User: The target is an HxlR-type helix-turn-helix protein from Bacteroidota: MRKDNSTNAFNEKQINDSCGMAYSLSIIGGRWKPAILCRLLYGKMRYSDLKKSIANISERMLVAQLRELESEQVVRRIVHPVVPPRVEYELTELGLTMKQMLKAMSEWGNMHRNKVQGTESQIPVDTCI

The starting minibinder has 90 residues: SEEEEIEEELEKLSSEEREEYVDNVVDYLADELLAKEDEEIEKALKKLRKMKDSSASELFNFALKKLMKILGMDFKSAMKILKKMIKLAQ

Structure prediction before any mutation:
């Protein structure tokens, strides 16, 4: 039985704060954020274009994920002052620095899928290369 | 009438242009989902995406109703917005 959850929580926070991998995952981890970021590597996108480009993401989830990425300053929302307002999302300059990391993750994921699930899968349209 | 003009313009849109019209309406309403977290807004977006092949009358009337109800727009303002969304789709 753990005696002191405060001490263990403190230690996990310290490791998280000092470990670049853990910190990175705290910002871009999860099922959806890497997919959104990979799509935005190719340019700014409207909400509907993002929604259609990412299989099975719900409206509520996409909105929530975009809000979180914006709060982490890796995505920004561009509002064009026209009627009706045109809203787009793009990577910030900071967000664009993730390009090589996202590509490496995609390449490793493709390799693992081929090795574990077979060699005949096609590269999906939505993968980072 | 103005309503008939809008429906005629919608009827002229290609399949791709009708999808763009739907996307324009969806994008315009999606910002309210951030602000209100309203289940009715999410349901409206889901339905709009399924309506690209619906009749021009259905596409017009559903979008009009949702702009008025969700955004509080009066009829005249909603009509002006929808006309612009059709033009942007072209």
């Amino acid at each position: 039985m753990r005696k002191d959850n405060s001490t263990n929580a403190f230690n996990e926070k310290q490791i998280n704060d000092s470990c670049g991998m853990a910190y990175s995952l705290s910002i871009i981890g999860g099922r959806w954020k890497p997919a959104i970021l990979c799509r935005l590597l190719y340019g700014k996108m409207r909400y509907s274009d993002l929604k259609k480009s990412i299989a099975n993401i719900s409206e509520r989830m996409l909105v929530a994920q975009l809000r979180e990425l914006e709060s982490e300053q890796v995505v920004r929302r561009i509002v064009h002052p026209v009627v009706p307002p045109r809203v787009e999302y793009e990577l910030t300059e900071l967000g664009l620095t993730m390009k090589q990391m996202l590509k490496a993750m995609s390449e490793w994921g493709n390799m693992h899928r081929n090795k574990v699930q077979g060699t005949e899968s096609q590269i999906p349209v939505d993968t980072c290369i | 009438s103005e309503e008939e003009e809008i429906e005629e313009e919608l009827e002229k849109l290609s399949s791709e242009e009708r999808e763009e019209y739907v996307d324009n309406v969806v994008d315009y309403l999606a910002d309210e989902l951030l602000a209100k977290e309203d289940e009715e807004i999410e349901k409206a977006l889901k339905k709009l995406r399924k309506m690209k092949d619906s009749s021009a009358s259905e596409l017009f009337n559903f979008a009009l109703k949702k702009l008025m109800k969700i955004l509080g727009m009066d009829f005249k303002s909603a009509m002006k917005i929808l006309k612009k969304m059709i033009k942007l789709a072209q």

Where do they meet?

Advisor: Binder helix 2 runs across target Arg46, Tyr47, Ser48, Lys52, Val63, Arg67 and Arg77. Helix 3 meets target Glu59 and Arg60, and helix 5 covers the target loop around Pro84. All structures and outcomes here come from prediction, with no affinity measured.

User: Call the best binder so far the parent sequence. What does mutating its leucine 34 to methionine do?

Advisor: It is predicted to improve binding. This helix 2 position keeps touching target Val63 and Arg67, loses a backbone hydrogen bond to the latter, and adds target Leu66 and Tyr89. The longer, flexible chain probably fills that pocket better. Met34 is carried forward.

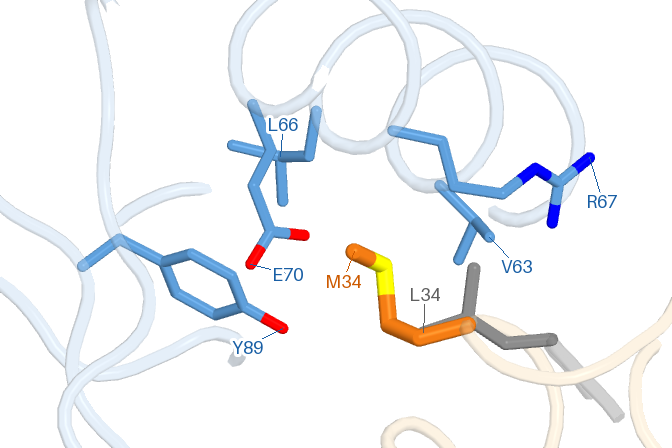
Leucine 34 to methionine, with the old side chain gray, the new orange, and target Val63, Leu66, Arg67 and Tyr89 blue. Only one of the repeated predictions is pictured each time, with dashes for its possible hydrogen bonds; only those that persist from model to model count as bonds in the text.

User: And aspartate 23 to leucine?

Advisor: Predicted binding is greatly impaired. Asp23, in helix 2, forms a salt bridge with target Lys52 and a backbone hydrogen bond to Ser48. Leucine merely rests against both, apparently a poor substitute at this polar spot.

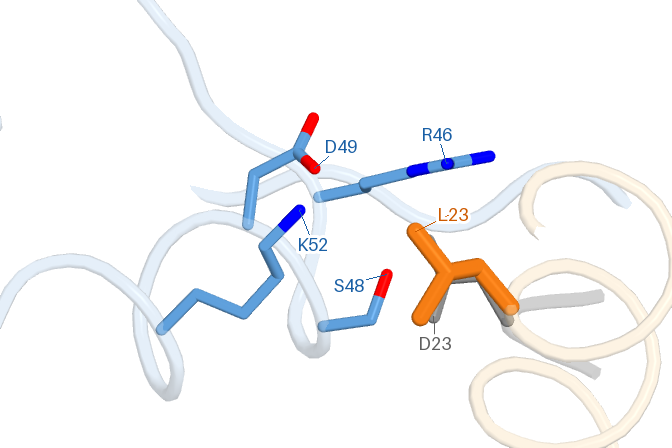
Aspartate 23 to leucine, beside target Ser48 and Lys52.

User: What about aspartate 31 to tyrosine?

Advisor: This is predicted to impair binding. Helix 2 gives up a salt bridge to target Arg77, while the ring keeps contact with target Val87 and adds Val79. That packing seems not to repay the lost polar bond.

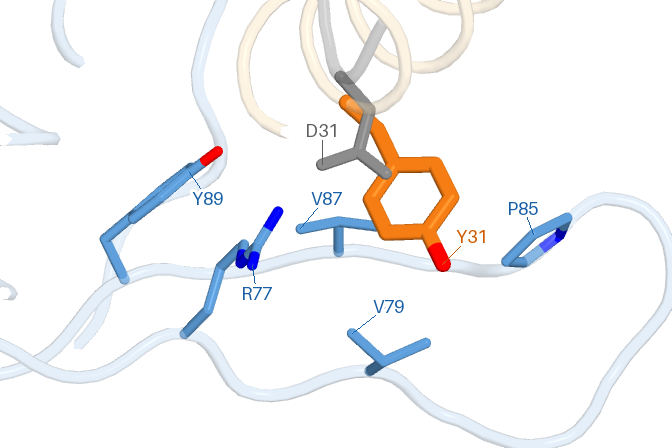
Aspartate 31 to tyrosine, near target Arg77, Val79 and Val87.

User: And aspartate 31 to asparagine?

Advisor: Binding is predicted to improve, and Asn31 joins the parent sequence. Side-chain and backbone hydrogen bonds to target Arg77 replace the salt bridge, and contact with target Val87 remains. The similarly sized amide may suit the local geometry.

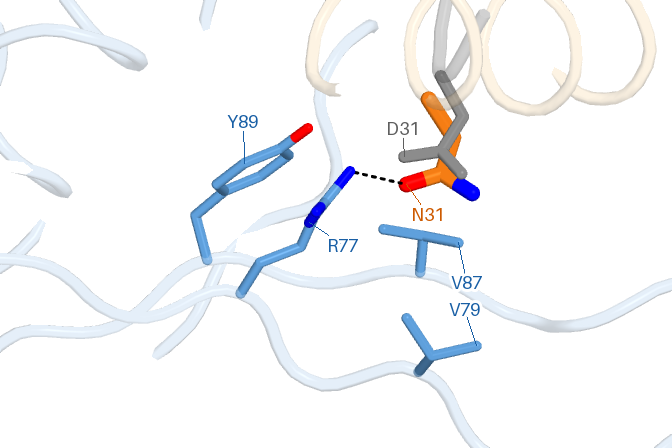
Aspartate 31 to asparagine, near target Arg77 and Val87.

User: How does glutamate 37 to phenylalanine fare?

Advisor: The mutation is predicted to impair binding. This loop residue trades its salt bridge with target Arg67 for contact with target Arg60. Binder Glu39 and Glu42 gain salt bridges to that same Arg60, evidently without making up the difference.

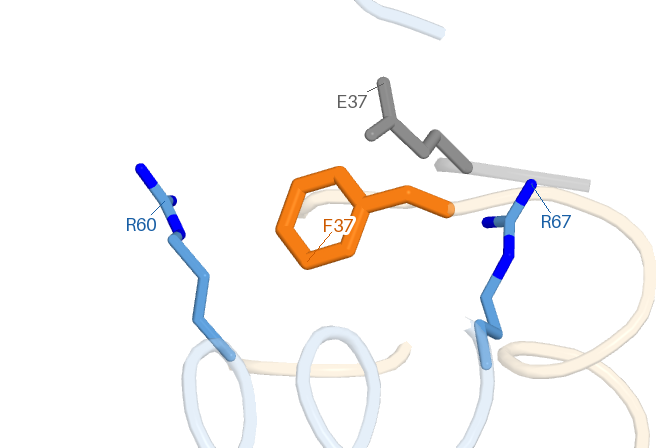
Glutamate 37 to phenylalanine, with target Arg60 and Arg67.

User: What of alanine 35 to aspartate together with leucine 88 to arginine?

Advisor: The pair is predicted to improve binding, and both are kept. In helix 2, Asp35 forms a salt bridge with target Arg77, which alanine only grazed, though binder Asn31 loses its backbone bond there. In helix 5, Arg88 retains leucine's contact with target Pro84 and adds a hydrogen bond to its backbone. Either mutation could be responsible.

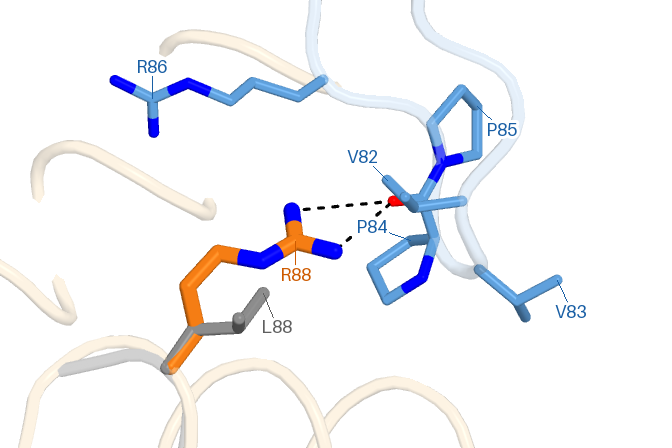
Leucine 88 to arginine, beside target Val83, Pro84 and Pro85.

User: And glutamate 19 to lysine?

Advisor: Predicted binding is about unchanged, so the parent sequence stands. This helix 2 position loses its salt bridge to target Lys52 and finds no lasting partner, suggesting that the bridge is dispensable.

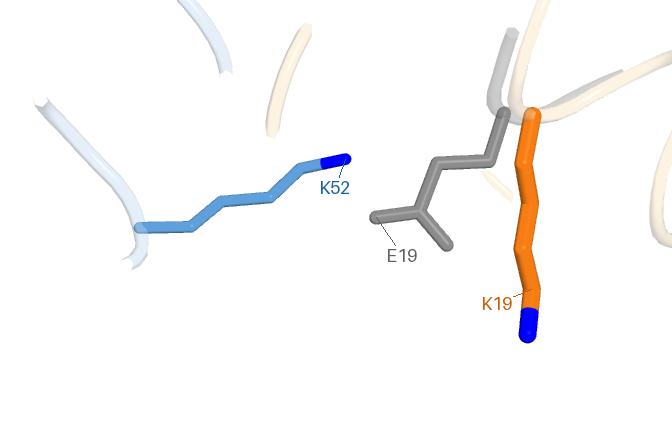
Glutamate 19 to lysine, with target Lys52.

User: How about methionine 34 to alanine with phenylalanine 75 to lysine?

Advisor: Together they are predicted to impair binding. Alanine makes a backbone hydrogen bond to target Arg67 but abandons methionine's packing against target Leu66, Arg67, Arg77 and Tyr89. Position 75, in helix 5, has no stable target contact either way. The emptied pocket is a plausible cause, but lysine might also disturb the binder's fold.

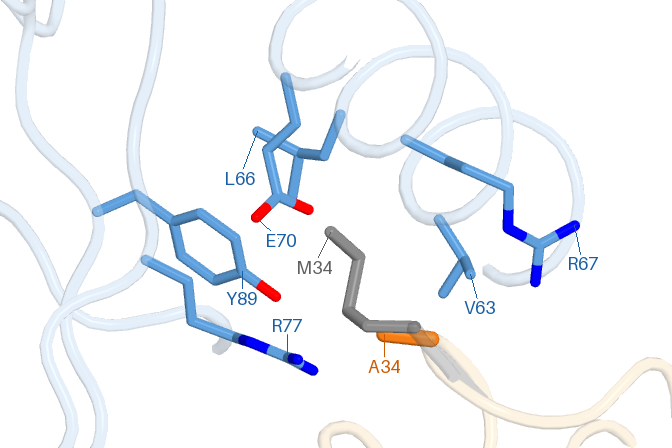
Methionine 34 to alanine, among target Leu66, Arg67, Arg77 and Tyr89.

User: What does leucine 33 to valine do?

Advisor: It impairs predicted binding. Leucine reaches from helix 2 to target Val63, whereas valine offers only a backbone hydrogen bond to target Arg67. The side chain is probably too short, and valine also favors helices less.

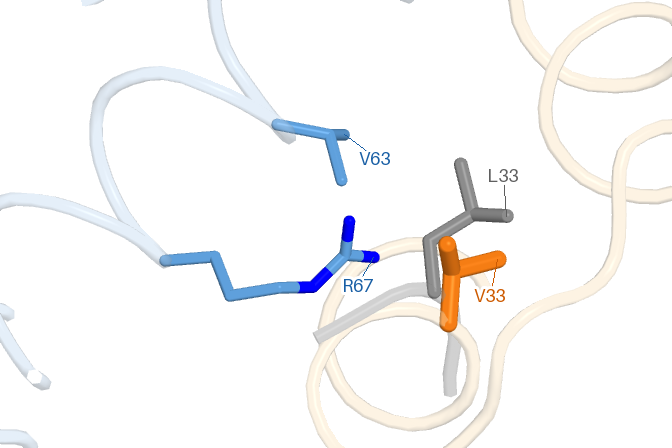
Leucine 33 to valine, beside target Val63 and Arg67.

User: And asparagine 31 to threonine?

Advisor: Binding is predicted to be impaired. Asparagine hydrogen-bonds to target Arg77 and lies against Val87, while threonine hardly reaches either. Its polar group may sit too near the backbone.

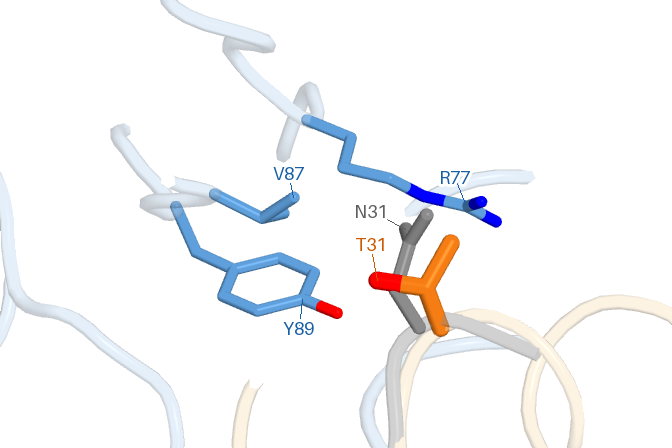
Asparagine 31 to threonine, near target Arg77 and Val87.

User: What about aspartate 23 to serine?

Advisor: The mutant is predicted to bind much like the parent sequence, and is not kept. A hydrogen bond to target Lys52 replaces the salt bridge, and the contacts with target Ser48 go. Given the leucine result, a small polar side chain seems to matter more than charge.

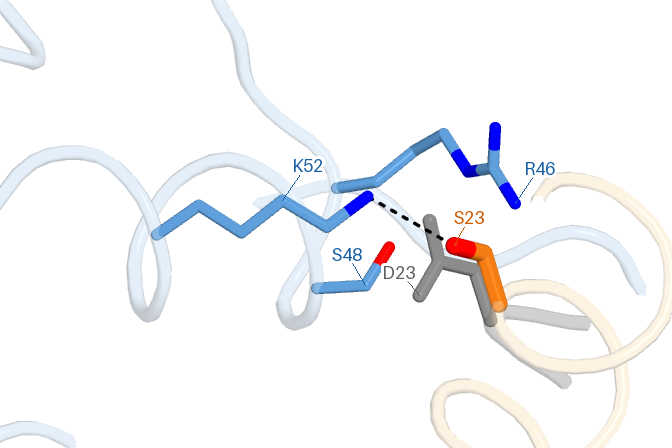
Aspartate 23 to serine, beside target Ser48 and Lys52.

User: And methionine 34 to glutamate?

Advisor: This is predicted to impair binding severely. Glutamate bonds with target Arg77 and Tyr89, but leaves target Leu66 and approaches the target's negative Glu70. Binder Asp35 also loses its salt bridge. Placing a charge in this partly hydrophobic pocket probably costs more than the new bonds return.

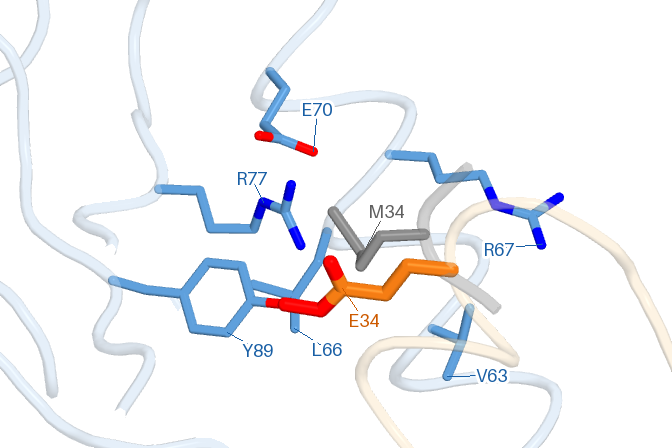
Methionine 34 to glutamate, among target Leu66, Glu70, Arg77 and Tyr89.

User: How does glutamate 37 to leucine fare?

Advisor: Little change in binding is predicted, so Glu37 stays. In this parent sequence it only brushes target Arg67. Leucine reaches target Arg60 and Val63, but binder Leu33 loses that valine, and binder Asn31 switches from target Arg77 to Tyr89. Gains and losses may cancel.

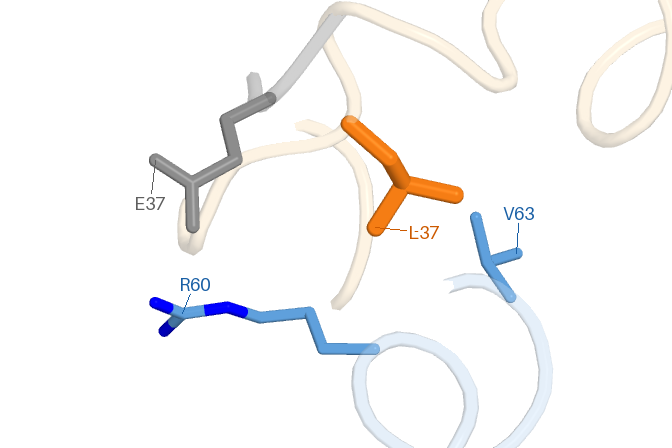
Glutamate 37 to leucine near target Arg60 and Val63, with the old binder overlaid on the new pose.

User: What of glutamate 20 to leucine plus glutamate 42 to alanine?

Advisor: Predicted binding stays roughly level, and neither is adopted. Position 20, in helix 2, loses its salt bridge to target Arg46, and position 42, in helix 3, largely withdraws from target Arg60. Binder Glu39 pairs with that arginine, perhaps compensating.

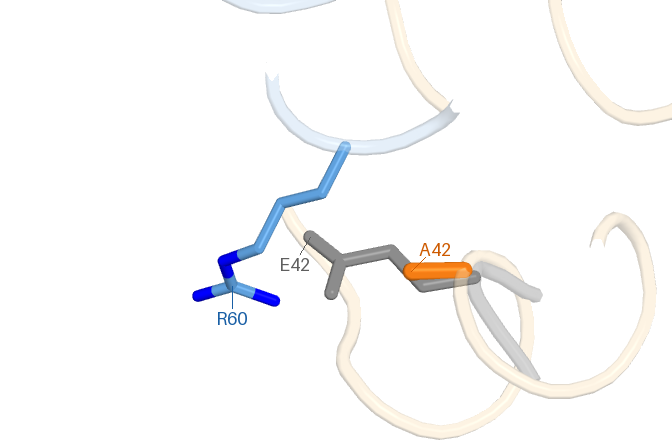
Glutamate 42 to alanine, with target Arg60.

User: And alanine 30 to phenylalanine?

Advisor: It is predicted to impair binding greatly. Alanine, in helix 2, sits against target Tyr47. The ring also reaches target Val63, Leu66 and Tyr89, while binder Met34 loses target Arg77 and Tyr89. Despite its added contacts, phenylalanine appears to crowd methionine's pocket.

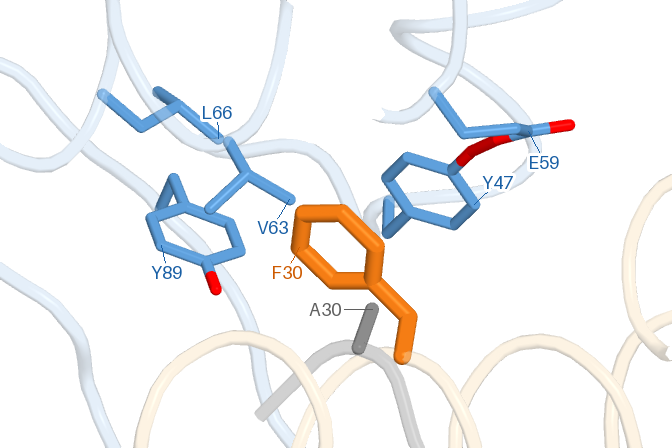
Alanine 30 to phenylalanine, among target Tyr47, Val63, Leu66 and Tyr89.

User: What does asparagine 31 to tyrosine do?

Advisor: Impaired binding is predicted. The ring spreads over target Arg77, Val79, Pro85 and Val87, but the hydrogen bond to the arginine disappears, and binder Met34 loses target Tyr89. Bulk again seems a poor replacement for polar bonding.

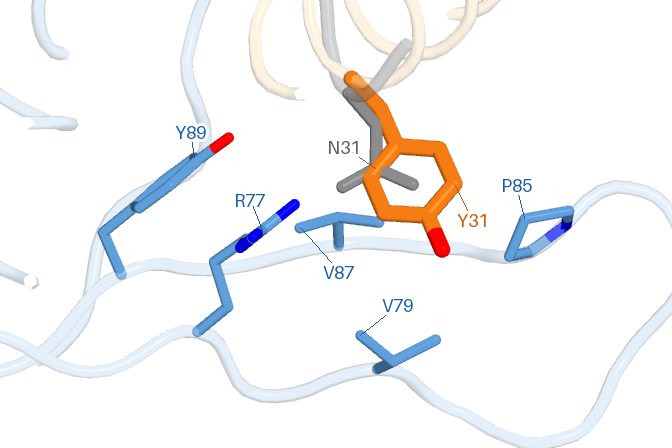
Asparagine 31 to tyrosine, near target Arg77, Val79, Pro85 and Val87.

User: And asparagine 24 to glutamate?

Advisor: No clear change in binding is predicted, so Asn24 remains. It only skims target Arg46 from helix 2, whereas glutamate forms salt bridges with target Arg46 and Arg86. The contacts do not explain why this brings no benefit.

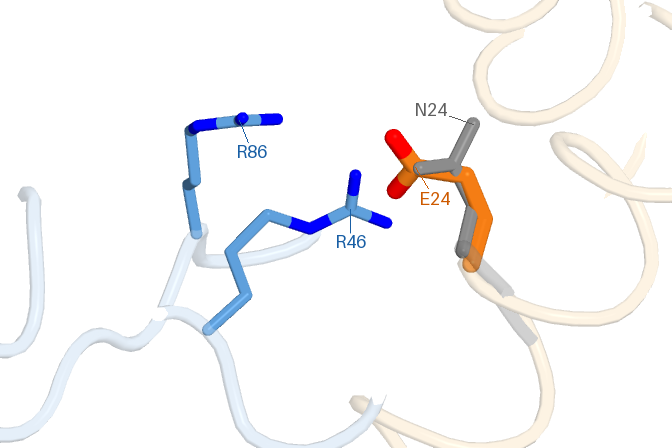
Asparagine 24 to glutamate, with target Arg46 and Arg86.

User: How about tyrosine 28 to glutamine?

Advisor: Binding is predicted to be similar, and Tyr28 stays. This helix 2 residue exchanges packing against target Pro84 and Pro85 for a hydrogen bond to the latter's backbone, possibly an even trade.

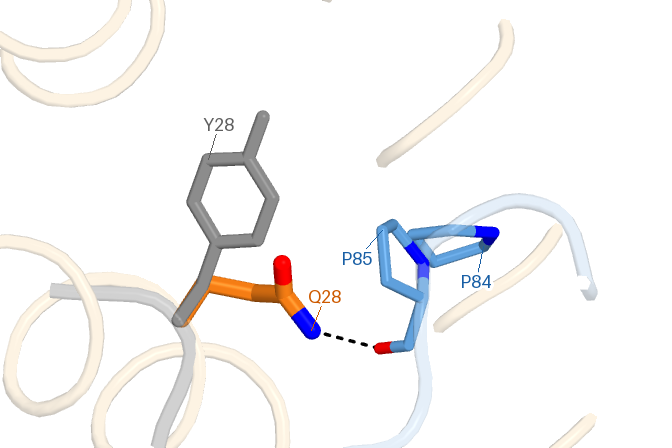
Tyrosine 28 to glutamine, beside target Pro84 and Pro85.

User: And asparagine 31 to aspartate with arginine 49 to valine?

Advisor: The pair leaves predicted binding about the same and is not kept. Asp31 turns the hydrogen bond to target Arg77 back into a salt bridge. In helix 3, Val49 loses arginine's salt bridge to target Glu59 but removes a positive charge near target Lys51. Since asparagine did better than aspartate earlier, the mutations may offset each other.

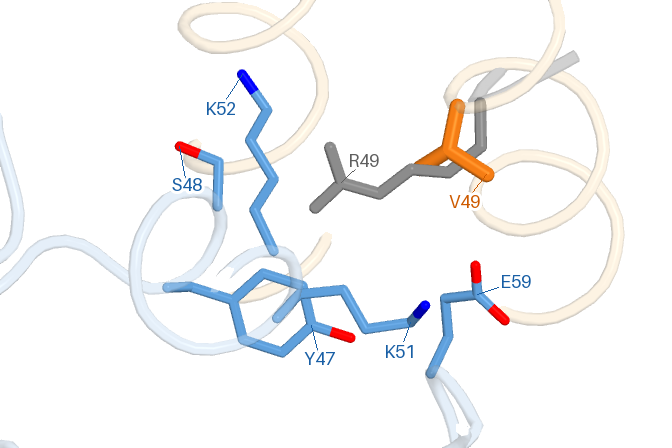
Arginine 49 to valine, near target Lys51 and Glu59.

User: Which design is best overall?

Advisor: It combines leucine 34 to methionine, aspartate 31 to asparagine, alanine 35 to aspartate and leucine 88 to arginine. Together they are predicted to improve binding greatly over the start, with a confidently modelled interface.

Its sequence is: SEEEEIEEELEKLSSEEREEYVDNVVDYLANELMDKEDEEIEKALKKLRKMKDSSASELFNFALKKLMKILGMDFKSAMKILKKMIKRAQ

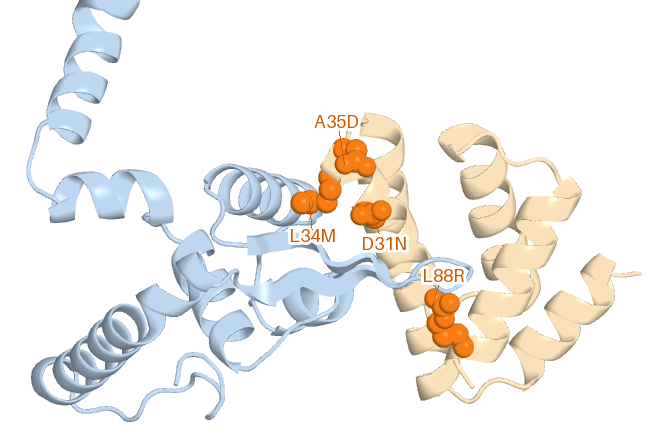
The final complex, with the target pale blue, the binder pale orange and the mutated side chains as orange spheres.

User: What does this target want from a binder?

Advisor: The predictions favor an interface carried by helix 2. It needs a flexible hydrophobic Met34 against target Leu66 and Tyr89, a Leu33 long enough to reach target Val63, and a small Ala30 against target Tyr47. Compact polar residues suit position 31, facing target Arg77, and position 23, facing target Lys52. Binder Asp35 and Arg88 are favored as a pair. Binder Asp27 bonds with target Arg46 and Ser48, though no mutant tests it.

The predictions disfavor bulk at binder positions 30 and 31, threonine at 31, negative charge at 34, valine at 33, leucine at 23 and phenylalanine at 37. Adding or removing salt bridges at 19, 20 and 24 appears to matter little.